The target is a DksA/TraR C4-type zinc finger domain-containing protein from Helicobacter. The site is a cysteine-bearing loop region flanked by helices, and the binder is an antibody Fv, numbered sequentially along each chain.

Target: MIEKFRIILQERIQSIQSHINTATHSFAELHSDRAPDHADIVSINSQGLLNASILTQYQTELRETEYALKKLNEGTFGVCEMCGDFIEEKRLELKPHAKFCIICREIYEKDRK

Starting Fv: VH: QVQLVQSGAEVKKPGSSVKVSCKASGGNIRILRISWVRQAPGQGLEWMGWILPSKGKINYAQKFQGRVIITADESSNTAYMELNSLKSEDTAVYYCAKREVGFGPYYSGGAIHALGIWGQGTMVTVSS VL: DIVLTQTPLSLPVSLGDQASISCRSSQSLLDSNGNTYLHWYLQKPGQSPKLLIYKVSNRFSGVPDRFSGSGSGTDFTLKISRVEAEDLGVYFCSQSSMGGPTTFGAGTKLELK

Folding the sequences together gives this model.
């Protein structure tokens, strides 16, 4: 069980790192020393904002996945951070960085409104 | 930030029952794990059981299985412990306590499972 | 069933002394995830127990650094580097788990000579 999720987390970290590297390279190419005209500058700036948003999403997921791996190494992986019971295995298979079980997630979302 | 406040002292006759309440404030009883621990005069601590209402999980100490009933009422944010067929040796202070889950900046290594917040205790005296 | 044996049962001290209390478990408390849920509580006269140390060596919120815990497997120790008047009372070791029962040692009374 724990080793299944270790492999999942390690593979996801590698995948996210690859996506970050790709997004970083694409951003660098958009800002290459090619001399764009005004229409090109507007297009480049729009693509840069999209790439920065994608990079932010990957960096956020990386931090969350690394935190899940840290919990696994410390022996606290799969423990709901609100109620302290186990998070459902099917939930962890879909979202291995989940912090809450389904019940506590619903309570958390309701309290945020 | 969670606080636990228990019902007042009770005097009971042998063979009767007692139901002690434990009202939570600053937290939702549904997601708290509440343990019941008793202490006879001059004696140590004795765990009776716990409840986690959100999961419908209850665990009773073997010694009390069949005599203790632990419940929770979400509408009043209150946990209860009922002890039946009282005997003089059941004279004790009864505590409720909340398990610490232990994630956040003030904790090292989550998943603590220690009892960090205790009620004030309820004295139950069983005498004829 | 896990049995926790505390020694000594009574520990007379002078203020300013070092104090050491032992807790021995009938079986190893190291779980399969690498956690050891061995805790220490202090009960002052007329008060509810208060958590001091969780998971062997971690001080609970508000606990002075003169308290330290150590040990592994079956043998655990609580130390007080300089006993103060507010430290007098009965010390209990306890074990717990995610979904299992809780047990307590019989207690060690720390009292003035």
């Amino acid at each position: 069980m724990i080793e299944k999720f270790r492999i999942i987390l390690q593979e996801r970290i590698q995948s996210i790192q690859s996506h970050i590297n790709t997004a970083t390279h694409s951003f660098a190419e958009l800002h290459s020393d090619r001399a764009p005209d005004h229409a090109d500058i507007v297009s480049i700036n729009s693509q840069g904002l999209l790439n920065a948003s994608i990079l932010t999403q990957y960096q956020t997921e990386l931090r969350e996945t690394e935190y899940a791996l840290k919990k696994l190494n410390e022996g606290t992986f799969g423990v709901c951070e609100m109620c302290g019971d186990f998070i459902e295995e099917k939930r962890l298979e879909l979202k291995p960085h989940a912090k809450f079980c389904i019940i506590c997630r619903e309570i958390y979302e309701k309290d945020r409104k | 930030q969670v606080q636990l406040v228990q019902s007042g002292a009770e005097v009971k006759k042998p063979g009767s029952s007692v139901k002690v309440s434990c009202k939570a404030s600053g937290g939702n009883i549904r997601i708290l794990r509440i343990s019941w621990v008793r202490q006879a005069p001059g004696q140590g601590l004795e765990w009776m059981g716990w409840i986690l209402p959100s999961k419908g999980k209850i665990n009773y100490a073997q010694k009390f299985q069949g005599r203790v009933i632990i419940t929770a009422d979400e509408s009043s944010n209150t946990a209860y412990m009922e002890l039946n067929s009282l005997k003089s040796e059941d004279t004790a202070v009864y505590y409720c306590a909340k398990r610490e889950v232990g994630f956040g900046p003030y904790y090292s290594g989550g998943a603590i499972h220690a009892l960090g917040i205790w009620g004030q205790g309820t004295m139950v005296t069983v005498s004829s | 069933d896990i049995v926790l044996t505390q020694t000594p049962l009574s520990l007379p001290v002078s203020l300013g002394d070092q104090a050491s209390i032992s807790c021995r478990s009938s079986q190893s408390l190291l779980d399969s995830n690498g956690n050891t849920y061995l805790h220490w509580y202090l009960q002052k006269p007329g008060q509810s127990p208060k958590l001091l140390i969780y998971k062997v060596s971690n001080r609970f919120s508000g606990v002075p650094d003169r308290f330290s815990g150590s040990g592994s497997g079956t043998d655990f120790t609580l130390k007080i580097s300089r006993v103060e008047a507010e430290d007098l009372g009965v010390y209990f070791c306890s074990q717990s788990s995610m979904g299992g029962p809780t047990t307590f040692g019989a207690g060690t009374k720390l009292e003035l000579k």

All structures and binding changes here come from a computer model's assessment of predicted interfaces, and none is measured.

## Design 1: CDR-L1

What does VL N35L do? It is predicted to improve binding and becomes the running best. The asparagine hydrogen-bonds to the backbone of target G75, whereas leucine only grazes target E74, G75 and T76. VL N33 now bonds to the G75 backbone instead, so the benefit may lie in how the loop settles.

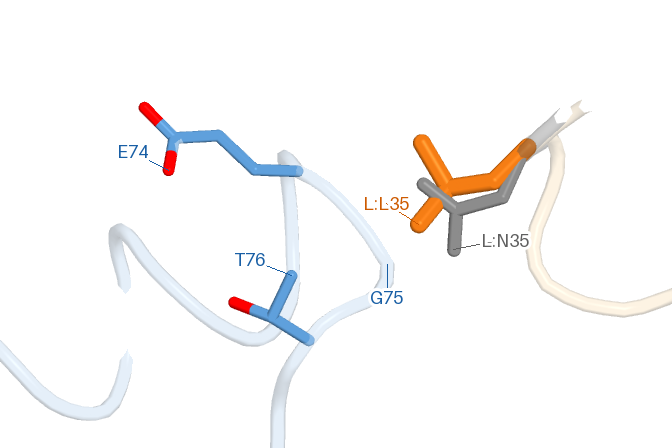
VL N35L beside target E74, G75 and T76, with the old side chain gray, the new one orange and target residues blue. Dashes in these pictures mark polar contacts in a single prediction; the text goes by what most predictions agree on, which may be fewer bonds.

## Design 2: CDR-H3 and CDR-L1

How does VH F103G/A111N with VL N33D fare? It brings a large predicted loss, with no reliable placement on the target. In the running best, VH F103 and A111 both lie against target T76 and V79, and F103 also reaches E81. Removing the ring and adding a polar amide may spoil that packing, while VL D33 would bring a charge near the target's G75 backbone.

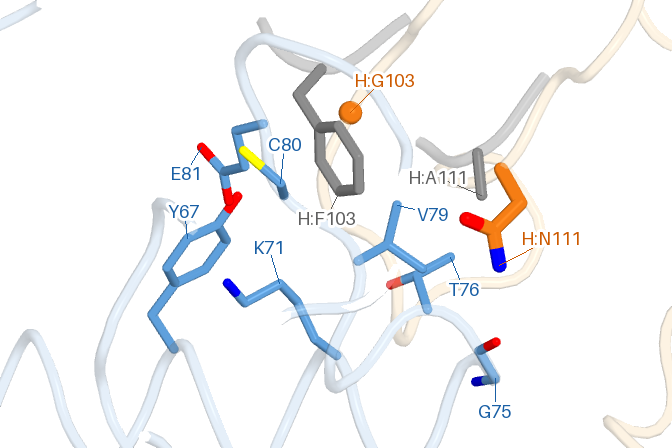
VH F103G/A111N on the earlier pose, with target T76, V79 and E81.

## Design 3: CDR-H2

What follows from VH K55Q? It is predicted to impair binding severely, and the model cannot settle on a complex. The lysine forms a salt bridge with target D85, hydrogen-bonds to the F86 backbone and rests against C101 and I103. Glutamine can still donate hydrogen bonds but is shorter and neutral, suggesting that charge and reach matter here.

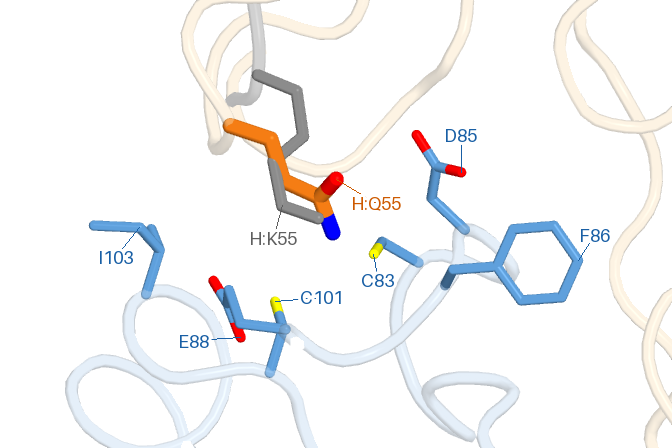
VH K55Q with target D85, F86, C101 and I103.

## Design 4: CDR-H1 and CDR-H3

What is the effect of VH R30K/V101W/F103L? The design is far less likely to bind, by the model, and has no dependable pose. Beforehand, VH R30 contacts target I107, V101 fits against E81, C83 and G84, and F103 covers T76, V79 and E81. Tryptophan might crowd valine's place and leucine offers less surface than phenylalanine, but the individual effects are unresolved.

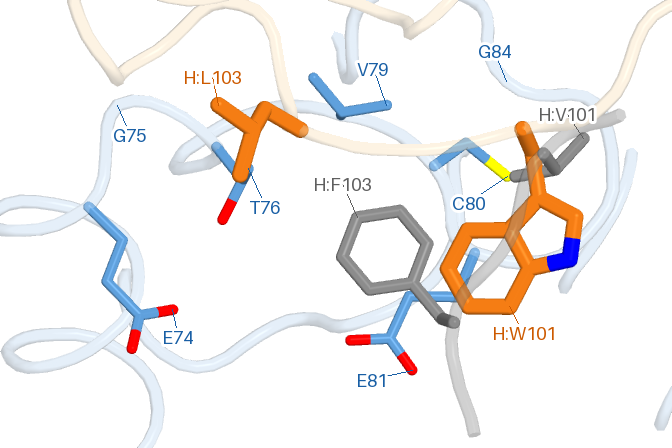
VH V101W/F103L on the earlier pose, with target T76, V79, E81 and G84.

## Design 5: CDR-L1

How does VL N33H compare with the running best? It is computed to be unfavorable. Histidine still touches target G75 and also reaches I2, but the backbone hydrogen bond disappears, as does the contact of VH R30 with target I107. The small amide seems better shaped for bonding to this exposed backbone.

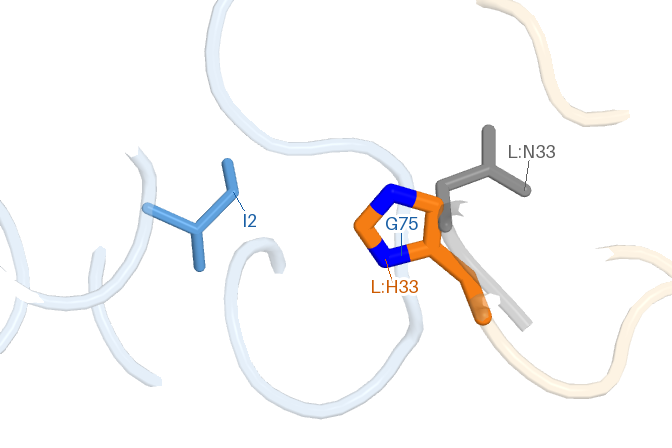
VL N33H with target I2 and G75.

## Design 6: CDR-H3

What happens with VH R99Y/V101L/F103G? The combination is predicted to diminish binding sharply, leaving no trustworthy arrangement. It replaces VH R99, which hydrogen-bonds to the target's C83 backbone and touches G84, along with two hydrophobic residues spanning target T76 to G84. Much of the loop's contact surface changes at once, so no single mutation can be blamed.

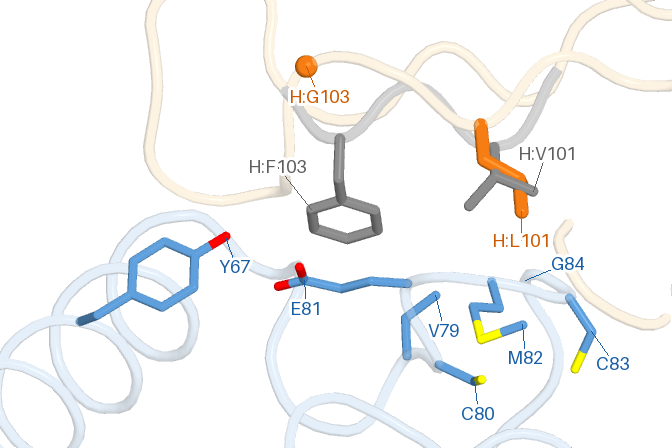
VH V101L/F103G on the earlier pose, with target V79, E81, C83 and G84.

## Design 7: CDR-H3

And VH R99G/V101Y/F103Y? The result is a large predicted loss, without a convincing complex. Glycine removes the side chain that reaches target C83 and G84. One tyrosine adds bulk where valine lies close to the same residues, and the other adds a hydroxyl to the ring covering target V79. Crowding or a more flexible loop could be responsible.

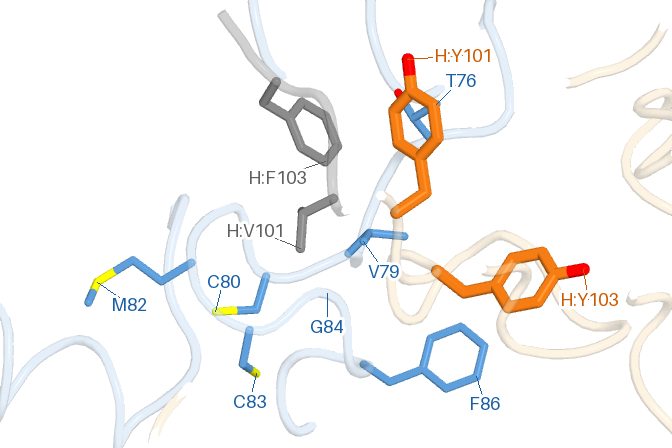
VH V101Y/F103Y on the earlier pose, with target T76, V79, C83 and G84.

## Design 8: CDR-L3

What does VL M98K change? It is computed to be strongly unfavorable, and the Fv's position becomes uncertain. Methionine lies against target V79, D85 and F86. Although lysine might pair with D85, its charged tip probably suits the hydrophobic V79 and F86 poorly.

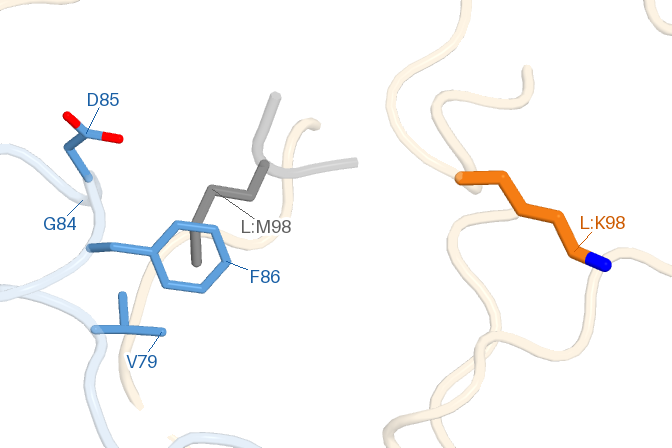
VL M98K on the earlier pose, with target V79, D85 and F86.

## Design 9: CDR-L1

How does VL L35F turn out? It is predicted to impair binding. Phenylalanine presses against target T76, which leucine merely brushes, but VH A111 loses target T76 and V79, and VH R30 loses I107. The larger ring appears to gain its own contact by displacing others.

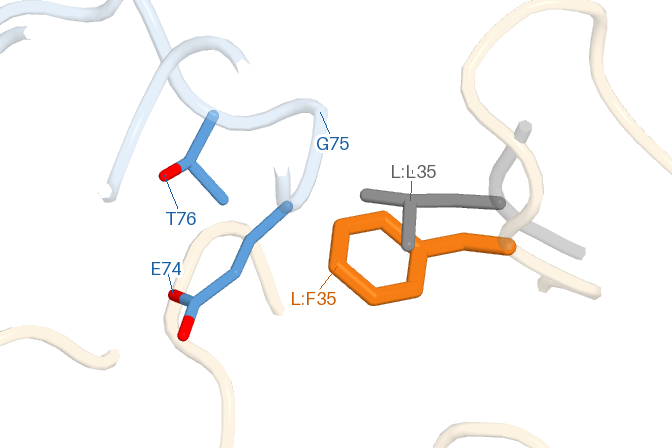
VL L35F with target E74, G75 and T76.

## Design 10: CDR-H1

What comes of VH R30I? Predicted binding is about the same, and the running best keeps arginine. That side chain rests on target I107, while the shorter isoleucine hardly reaches it. Neither the charge nor this contact seems to contribute much.

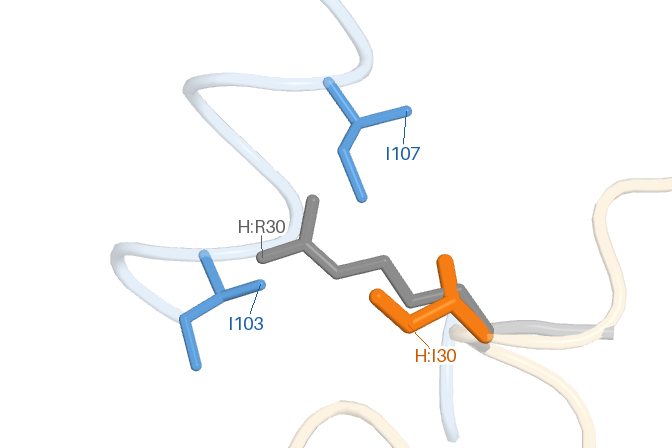
VH R30I with target I103 and I107.

## Design 11: CDR-H3, CDR-L1 and CDR-L3

What about VH F103G with VL L35T/M98P? This design is much less likely to bind, by the model, which finds no clear binding mode. VH F103 and VL M98 both cover target V79, and shrinking them together plausibly leaves it exposed. Proline also constrains its loop, while threonine replaces a leucine only lightly engaged with target E74 to T76.

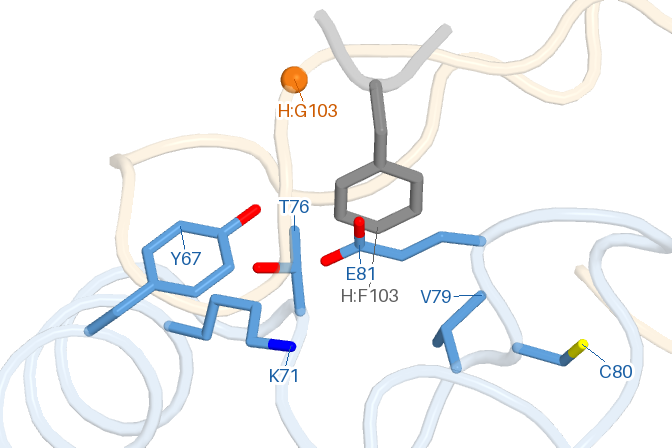
VH F103G on the earlier pose, with target T76, V79 and E81.

## Design 12: CDR-H2, CDR-H3 and CDR-L1

How does the Fv respond to VH L52Y/V101T with VL N33F? The set is predicted to diminish binding greatly and yields no credible pose. Tyrosine enlarges a leucine lying against target C83 and D85, and threonine adds polarity beside E81, C83 and G84. Phenylalanine's side chain cannot hydrogen-bond to the target's G75 backbone. Any of these could contribute.

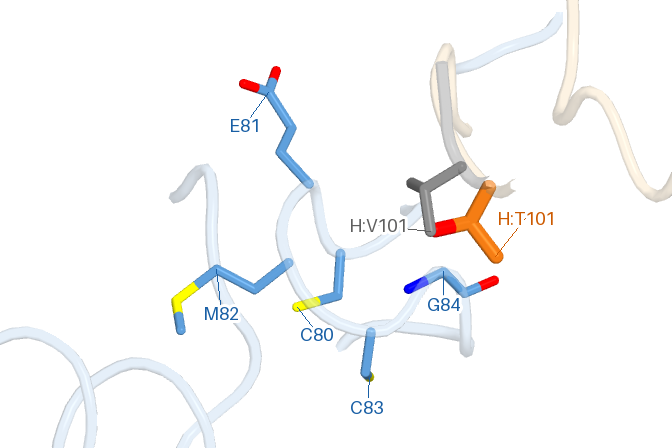
VH V101T on the earlier pose, with target E81, C83 and G84.

## Design 13: CDR-H2, CDR-H3 and CDR-L3

What results from VH K57L/R99M with VL M98S? The predicted loss is large, and the model cannot place the Fv with confidence. Leucine cannot form lysine's salt bridge to target D85, and methionine lacks the group arginine offers the C83 backbone. Serine is probably too small to cover target V79 and F86, though the three effects cannot be separated.

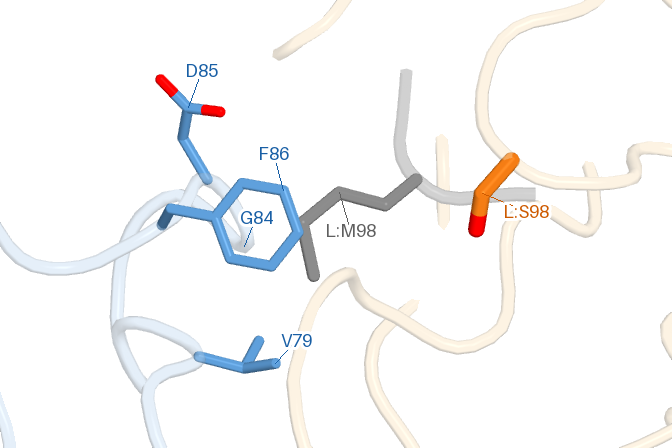
VL M98S on the earlier pose, with target V79, D85 and F86.

## Design 14: CDR-H1 and CDR-H3

Where does VH I31P/R99Y/Y106A lead? It is predicted to boost binding and becomes the running best. Proline keeps isoleucine's contact with target M82 and trades C104 for C83 and I107. Tyrosine at VH 99 gives up arginine's hold on target C83 and G84, and VH 106 has no consistent contact before or after.

Elsewhere, VH R33 gains a salt bridge to target D85 and VH H113 meets G84, while VH K57 loses its packing on D85 but keeps its salt bridge. The gain may come from this rearrangement, and no single mutation can take the credit. R99Y also appears in design 6, so its effect may depend on the accompanying mutations.

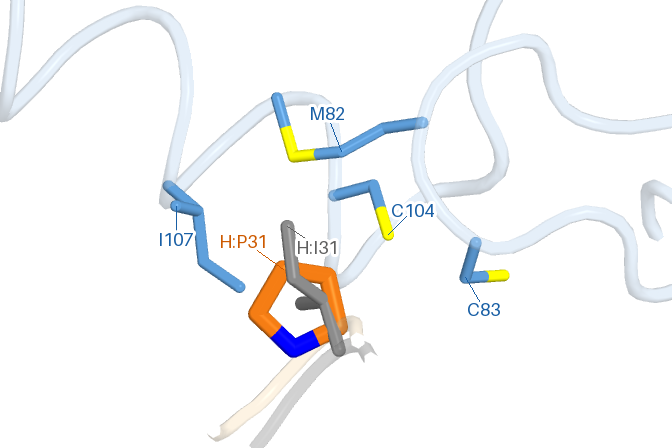
VH I31P with target M82, C83, C104 and I107.

## Design 15: CDR-H1 and CDR-H3

What does VH P31N/R33S/F103K do? It is computed to be highly unfavorable, with no well-defined complex. Asparagine replaces the nonpolar ring against target M82, C83 and I107, and serine cannot keep the salt bridge to D85. Lysine might attract target E81, but it lacks phenylalanine's flat surface for T76 and V79.

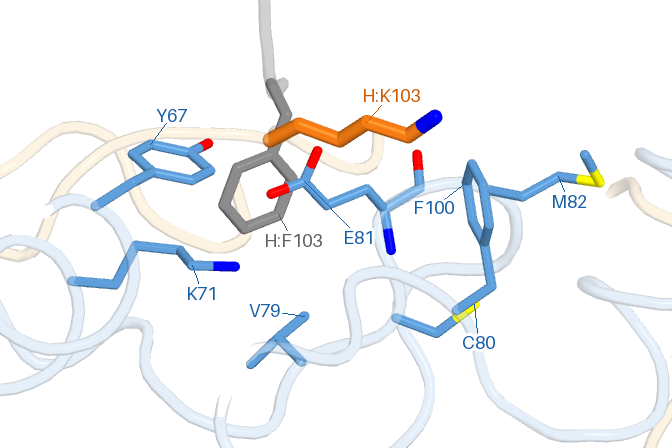
VH F103K on the earlier pose, with target V79, E81 and M82.

## What the target wants

The overall best is design 14, carrying VL N35L and VH I31P/R99Y/Y106A. It is a large predicted gain over the start, with moderate confidence in its modelled interface.

Final Fv: VH: QVQLVQSGAEVKKPGSSVKVSCKASGGNIRPLRISWVRQAPGQGLEWMGWILPSKGKINYAQKFQGRVIITADESSNTAYMELNSLKSEDTAVYYCAKYEVGFGPAYSGGAIHALGIWGQGTMVTVSS VL: DIVLTQTPLSLPVSLGDQASISCRSSQSLLDSNGLTYLHWYLQKPGQSPKLLIYKVSNRFSGVPDRFSGSGSGTDFTLKISRVEAEDLGVYFCSQSSMGGPTTFGAGTKLELK

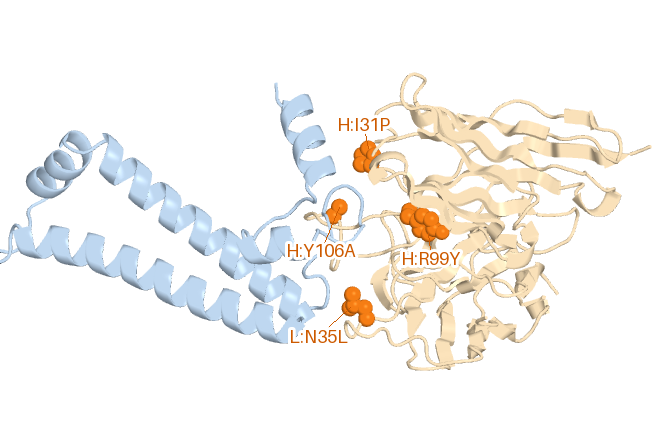
The whole final complex, with the target pale blue, the binder pale orange and side chains that differ from the start as orange spheres.

The predictions favor positive charge around target D85, supplied by VH R33, K55 and K57, with the clearest evidence for K55. They also favor nonpolar cover for target V79 and its neighbors from VL M98 and VH F103 and A111. Compact nonpolar residues, VH P31, L52 and V101, lie along target E81 to D85. Most of these positions change only in combination, so their individual importance is less certain.

At target G75, the model prefers a small hydrogen-bonding amide at VL 33, with leucine at VL 35. VH 30 appears tolerant, and arginine at VH 99 can be replaced in a suitable setting. The predictions argue against neutralizing VH K55, putting a charge at VL 98, placing aromatic rings at VL 33 or 35, and reworking several packing residues at once.